The target is dihydroneopterin aldolase from Chloroflexota.

Target sequence: MTDRIEIHALRLRCMIGFSEHELKDKQDVIIHMTLFTDLRKGGESDDPNDILNYRTVNKAVIRHVEESRYKTVEALATSIAKVAILECGVPHIQVTVEKPGALRFADSVGVTIERTTADFAAS

Starting binder sequence: MEYISDEEADEILAEINRIHNKLYKYAYENGMEKFEKNPEAKKKLNEILDKLDEFRRKYFVLDDKPTQETVDELFDLLKQEVDLILEYVNQ

Predicted complex (target, then binder):
Amino acid sequence: MTDRIEIHALRLRCMIGFSEHELKDKQDVIIHMTLFTDLRKGGESDDPNDILNYRTVNKAVIRHVEESRYKTVEALATSIAKVAILECGVPHIQVTVEKPGALRFADSVGVTIERTTADFAAS
Amino acid sequence: MEYISDEEADEILAEINRIHNKLYKYAYENGMEKFEKNPEAKKKLNEILDKLDEFRRKYFVLDDKPTQETVDELFDLLKQEVDLILEYVNQ
């Protein structure tokens, strides 16, 4: 099953990094989230209670990221997955976090991770 | 006092996100480095962005209800942001 909800290009600002320059000002981060979930039940019932509430996921992620101060994009991405899974009940998420740079070539500095409820079990 | 709906507020915030993505893609491709070398410009931009972030938090995350006047103020801030960025990038 590959049914999913996609949230593309959520642009937020937060403190991130460990260099003295990076600790001074908030930086842009661009977040993409893919929420893997079964969409068949909600598609048949047309009942909002049968679908994953991606608005709730979006709100929780915005609050978390804006308050965060991770040193690495890897840690930020992991924390976003954790919020989505543990606080919002998302069973399986792919998270991409990009730090947009000044590079004229399309070299993005970013990471993509994938997590499930099993990755945070017994934590 | 006229309030807008949560759905209308969500649509406005999604539009702002799209505008920001286009603006900064253009800026990074066309000399955002000039802007980043100017501490006063950076300070002004951060003040505007902090207000825009506060708006998103209040009216989207906390679901407070904005009025049309609140929305007008938001687009004025966005215009200030765009004007500021383009002033330095286009020089």

All structures and binding outcomes here come from computation, and none has been measured.

Relative to the starting design, our baseline, is the R56P variant predicted to bind more tightly or more loosely? Much more loosely. In the binder's third helix, R56 forms a salt bridge with target E66. Proline removes the charge and tends to disrupt helices, and either effect could explain why the variant cannot be placed reliably on the target.

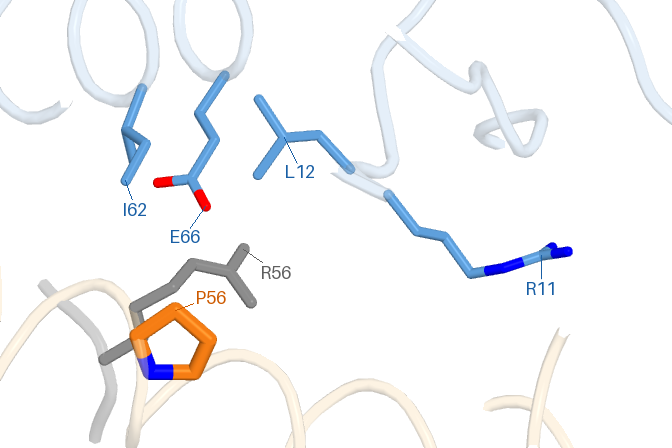
R56P beside target R11, L12, I62 and E66, with the old side chain in gray, the new one in orange and target residues in blue. The close-ups each come from a single predicted structure, whose polar contacts are dashed; the text follows the consensus of the predictions, so the two can differ.

Is N21A/D50L/R57E a neutral change for predicted binding? No, it is highly detrimental. In the baseline, N21 in the first helix hydrogen-bonds to target R11 and the A9 backbone, while D50 and R57 in the third pair with target R13 and E67. The swaps remove two polar partners and put an acid where it could repel E67. No dependable complex emerges, and their separate effects are unknown.

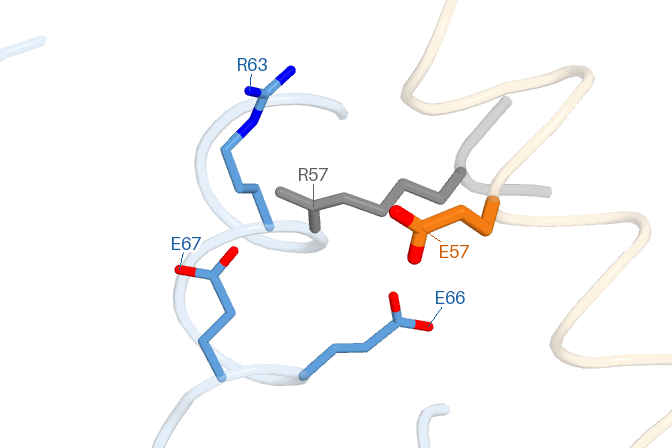
R57E with target R63, E66 and E67.

Does Y24L/D53A/R57V damage the modelled interface? Yes, binding likely suffers badly. Binder Y24 lies against target R11, and D53 and R57 form salt bridges with target R13 and E67. Their smaller, nonpolar replacements only graze target D28 or E66. Binder D10 and N17 also lose their bonds to the target, and new contacts from binder Y28 and N46 apparently cannot compensate.

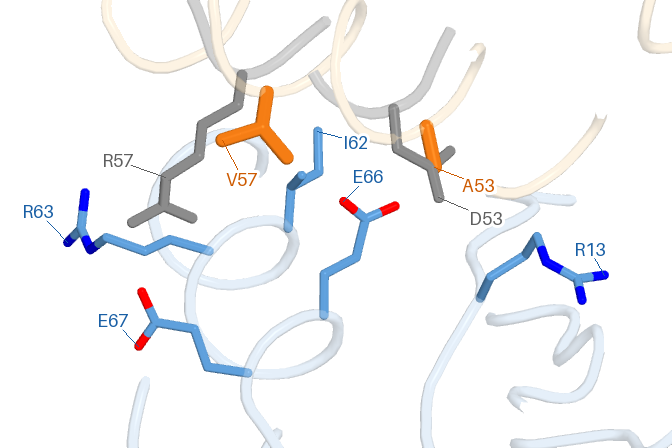
R57V and D53A with target R13, I62, R63, E66 and E67.

Is D63T expected to compromise binding? Yes, severely. From the loop after the binder's third helix, D63 forms salt bridges with both R55 and K59 on a target helix. Threonine merely brushes K59, and binder F60 loses contact with R55. This positively charged patch seems to need an acid opposite it.

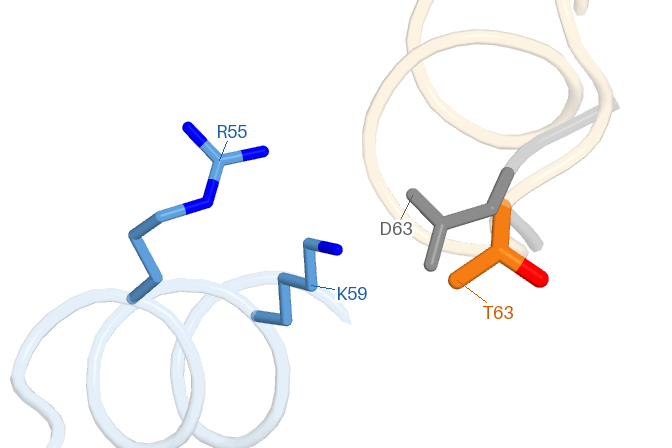
D63T with target R55 and K59.

Against the baseline, is D6Q/F35L/L49K predicted to be a tighter or a looser binder? Tighter, and it becomes the baseline. In the binder's first helix, Q6 rests against target R55, which D6 scarcely reached. In the third, K49 keeps leucine's contact with target R13 and adds a salt bridge to target D28, plausibly offsetting the like charge of R13. Position 35, in the second helix, has no lasting target contact either way. The credit belongs to the three swaps as a group.

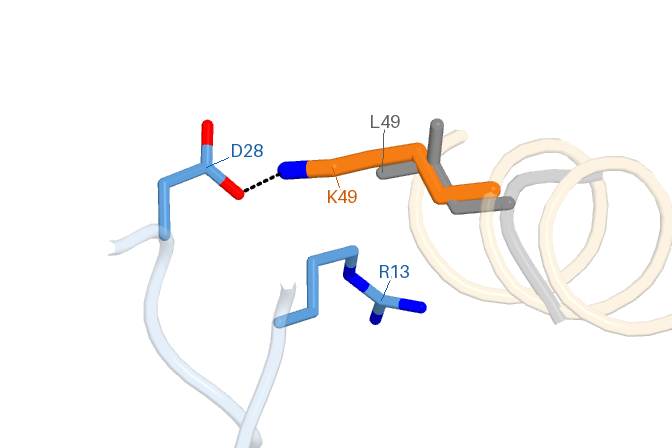
L49K with target R13 and D28.

Is L13F neutral as far as computed binding goes? No, it is beneficial, and it joins the baseline. Neither side chain at this first-helix position makes steady contact with the target. Elsewhere, binder R56 gains a hydrogen bond to the target's R11 backbone, while salt bridges from binder K25 to target D107 and binder R57 to target E66 disappear. The larger ring may adjust how the helices sit, but the contacts do not settle the cause.

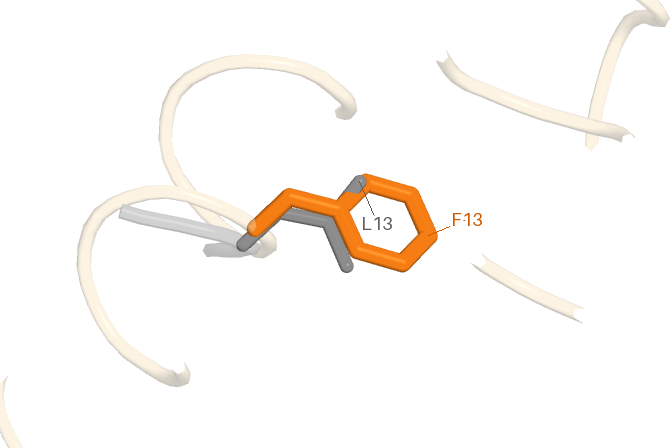
L13F, with no target residue close enough to be drawn.

Would R56G harm the interface? Yes, predicted binding falls sharply. Binder R56 now links two parts of the target, the R11 backbone in a strand and E66 in a helix. Glycine reaches neither and may also loosen its own helix. Binder Q6 leaves target R55, and binder N17 and N21 each lose a hydrogen bond to the target backbone. The return of the K25 and R57 salt bridges lost with L13F does not rescue it.

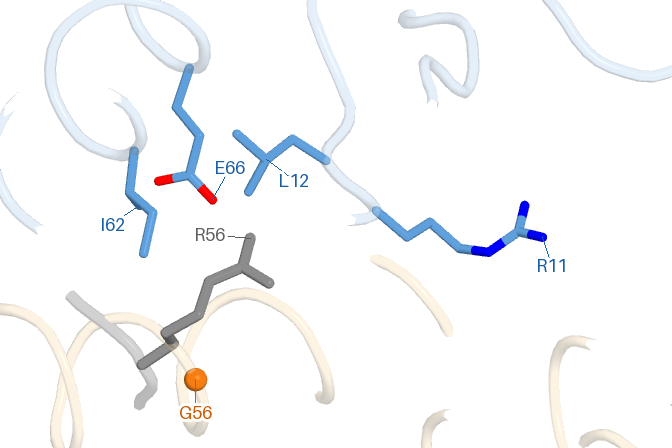
R56G with target R11, L12, I62 and E66.

Does N21Q/D50E/D63A compromise binding in the model? Yes, greatly, leaving no trustworthy arrangement of the two proteins. Lengthening binder N21 and D50 preserves their chemistry but may misalign their bonds to target A9, R11 and R13. Alanine at 63 removes the acid facing target R55 and K59. Given the D63T result, that loss might suffice, so the two milder swaps cannot be judged here.

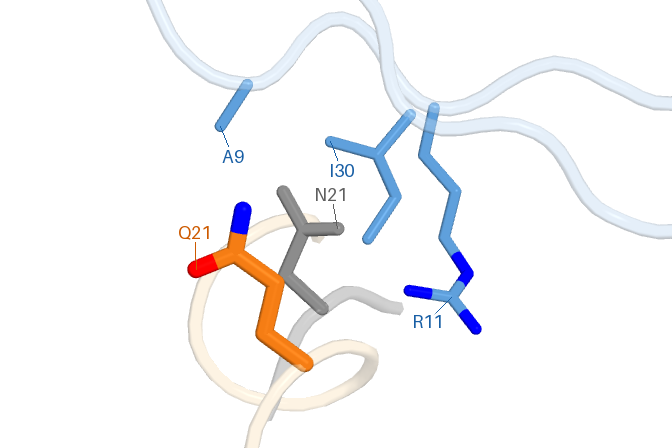
N21Q with target A9, R11 and I30.

Compared with the baseline, is F60A expected to hold the target more tightly or more loosely? Far more loosely. Late in the binder's third helix, the F60 ring nestles against target R55, N58, K59 and I62, while alanine retains only a glancing contact with K59. A broad ring probably suits this site because it covers both isoleucine and the hydrocarbon stems of the charged side chains.

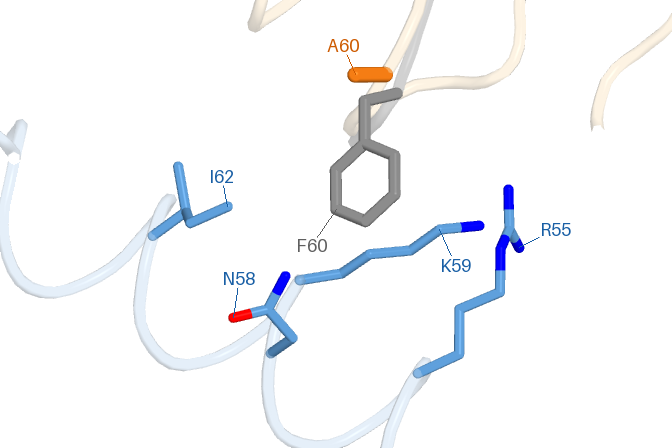
F60A with target R55, N58, K59 and I62.

Is Q6Y a neutral swap? No, it is predicted to be very detrimental. Binder Q6 leans on target R55, whereas tyrosine finds no stable contact. Binder F60 also loses R55, and binder R56 loses its hydrogen bond to the target's R11 backbone. The bulky ring may fit this spot less well than flexible glutamine.

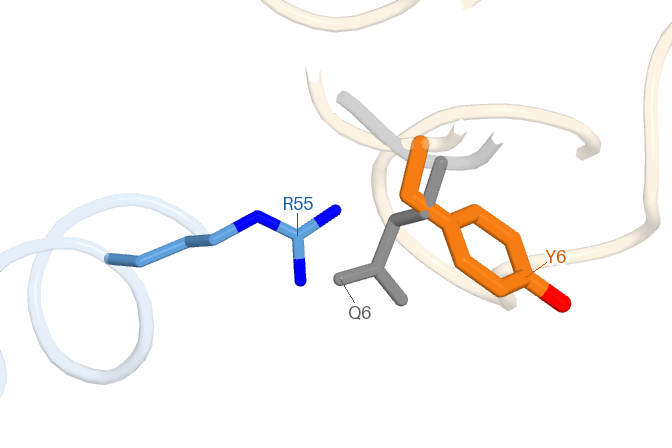
Q6Y with target R55.

Does D10S damage the computed interface? Yes, binding likely suffers, though less than with Q6Y. In the binder's first helix, D10 forms a salt bridge with target R55, which the short, uncharged serine hardly reaches. Binder Q6 and F60 lose R55 too, and the bond from binder R56 to the target backbone goes. The aspartate may hold R55 in position for the other residues around it.

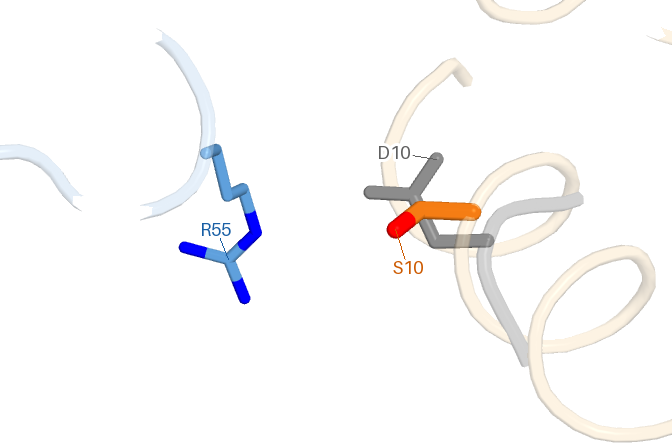
D10S with target R55.

Is N17V/R57Y/F60D predicted to compromise binding? Yes, heavily. Binder N17, in the first helix, hydrogen-bonds to the backbone of target A9 and R11, which valine's side chain cannot do. Y57 exchanges the salt bridge with target E67 for faint contacts, and D60 only skims target K59 and I62. Binder Q6 and D10 lose target R55 as well. Any of the three swaps could contribute.

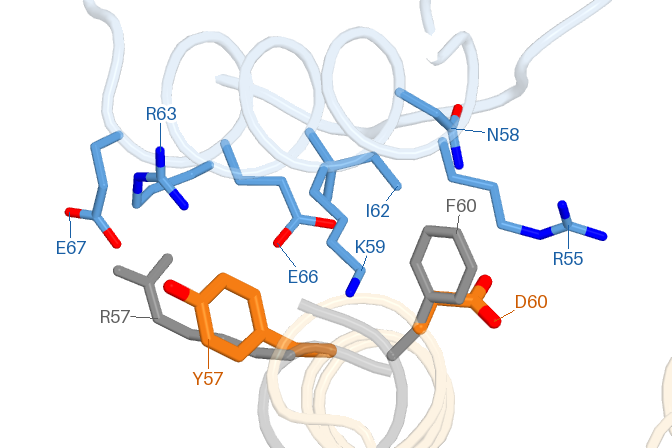
F60D and R57Y with target R55, N58, K59, I62, R63, E66 and E67.

Relative to the baseline, is D10Q/R56N/F60Q modelled as tighter or looser? Much looser, with no reliable placement on the target. Neutral amides replace the binder's acid facing target R55, its arginine spanning target R11 and E66, and its ring beside target I62. Each position has already proved sensitive alone, and amides presumably supply neither the charges nor the broad nonpolar surface.

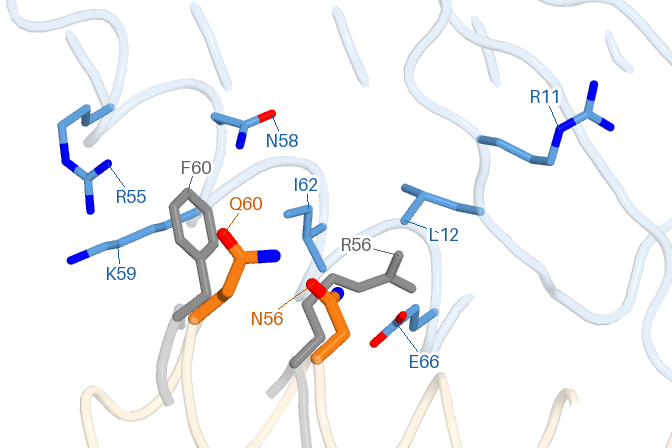
F60Q and R56N with target R11, L12, R55, N58, K59, I62 and E66.

Is H20Y neutral for expected binding? No, it is strongly detrimental. In the binder's first helix, histidine makes only slight contact with target R11, while tyrosine lies snugly against it. Binder K25 and R57 regain their salt bridges to target D107 and E66, but binder F60 loses target K59. These contacts do not readily explain so large a drop, and they show that added contact need not mean a better design.

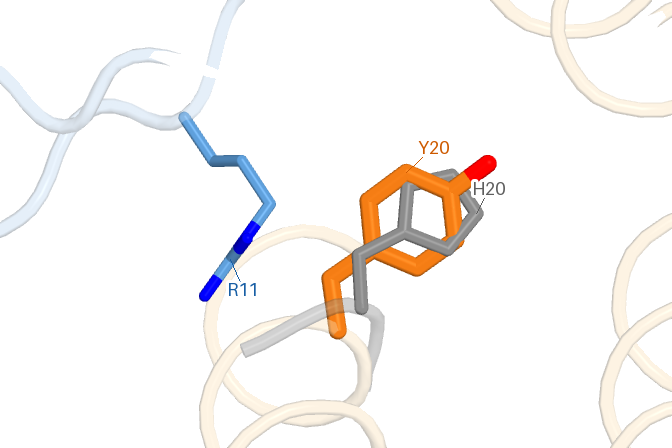
H20Y with target R11.

Would D53S/R57H/V61A hurt the interface? Yes, predicted binding suffers greatly, and the binder's position becomes uncertain. All three swaps lie in its third helix. Serine relieves D53's like-charge encounter with target E66 but forfeits the salt bridge to target R13. Histidine is a shorter, mostly uncharged substitute for the arginine paired with target E67, and alanine offers target I62 less surface than valine. Which matters most is unresolved.

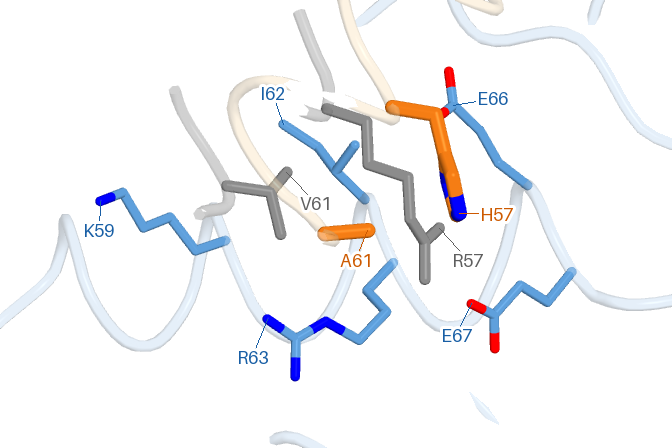
R57H and V61A with target K59, I62, R63, E66 and E67.

Does Q6K/R56I/F60L compromise computed binding? Yes, by a wide margin. Binder position 6 gives up its contact with target R55 and brings a positive charge near target K59. Isoleucine cannot reproduce R56's bonds to target R11 and E66, and L60 makes only light contact with target K59 and I62. Nonpolar character alone seems insufficient to preserve these contacts, though the swaps are not separated.

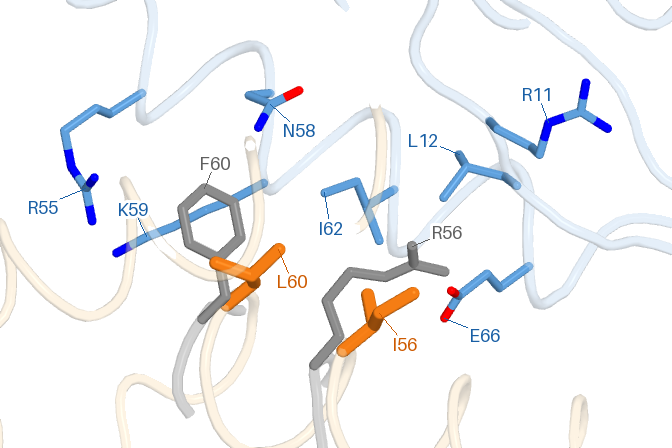
F60L and R56I with target R11, L12, R55, N58, K59, I62 and E66.

Which design comes out best overall? The one carrying D6Q/L13F/F35L/L49K, which has a confidently modelled interface and is predicted to bind far better than the start.

Final binder sequence: MEYISQEEADEIFAEINRIHNKLYKYAYENGMEKLEKNPEAKKKLNEIKDKLDEFRRKYFVLDDKPTQETVDELFDLLKQEVDLILEYVNQ

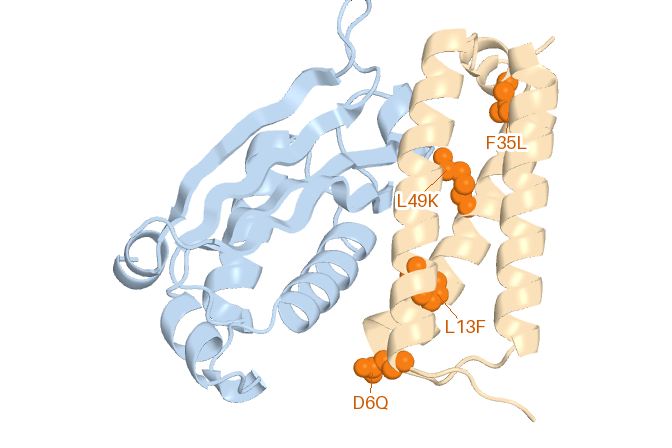
The final complex, with the target in pale blue, the binder in pale orange and side chains that differ from the start as orange spheres.

What does this target want from a binder? The predictions favor acids at binder positions 10 and 63 facing target R55 and K59, a broad phenylalanine at 60 against that same helix, and arginine at 56 linking target E66 to the R11 backbone. Single swaps support each of these. They also favor glutamine over tyrosine at 6, histidine over tyrosine at 20, and phenylalanine over leucine at 13, away from direct contact.

With support only from combined swaps, the predictions favor binder N17 and N21 bonding to the target strand, Y24 against target R11, D50 and D53 facing target R13, K49 reaching target D28, R57 paired with target E67, and V61 beside target I62. The salt bridge from binder K42 to target D25 is present but untested.

The predictions weigh against removing the key charges, shrinking the ring at 60, or putting proline or glycine at 56. Extra salt bridges to target D107 or from binder 57 to target E66 recur in poorer variants and appear to be no substitute for these central contacts.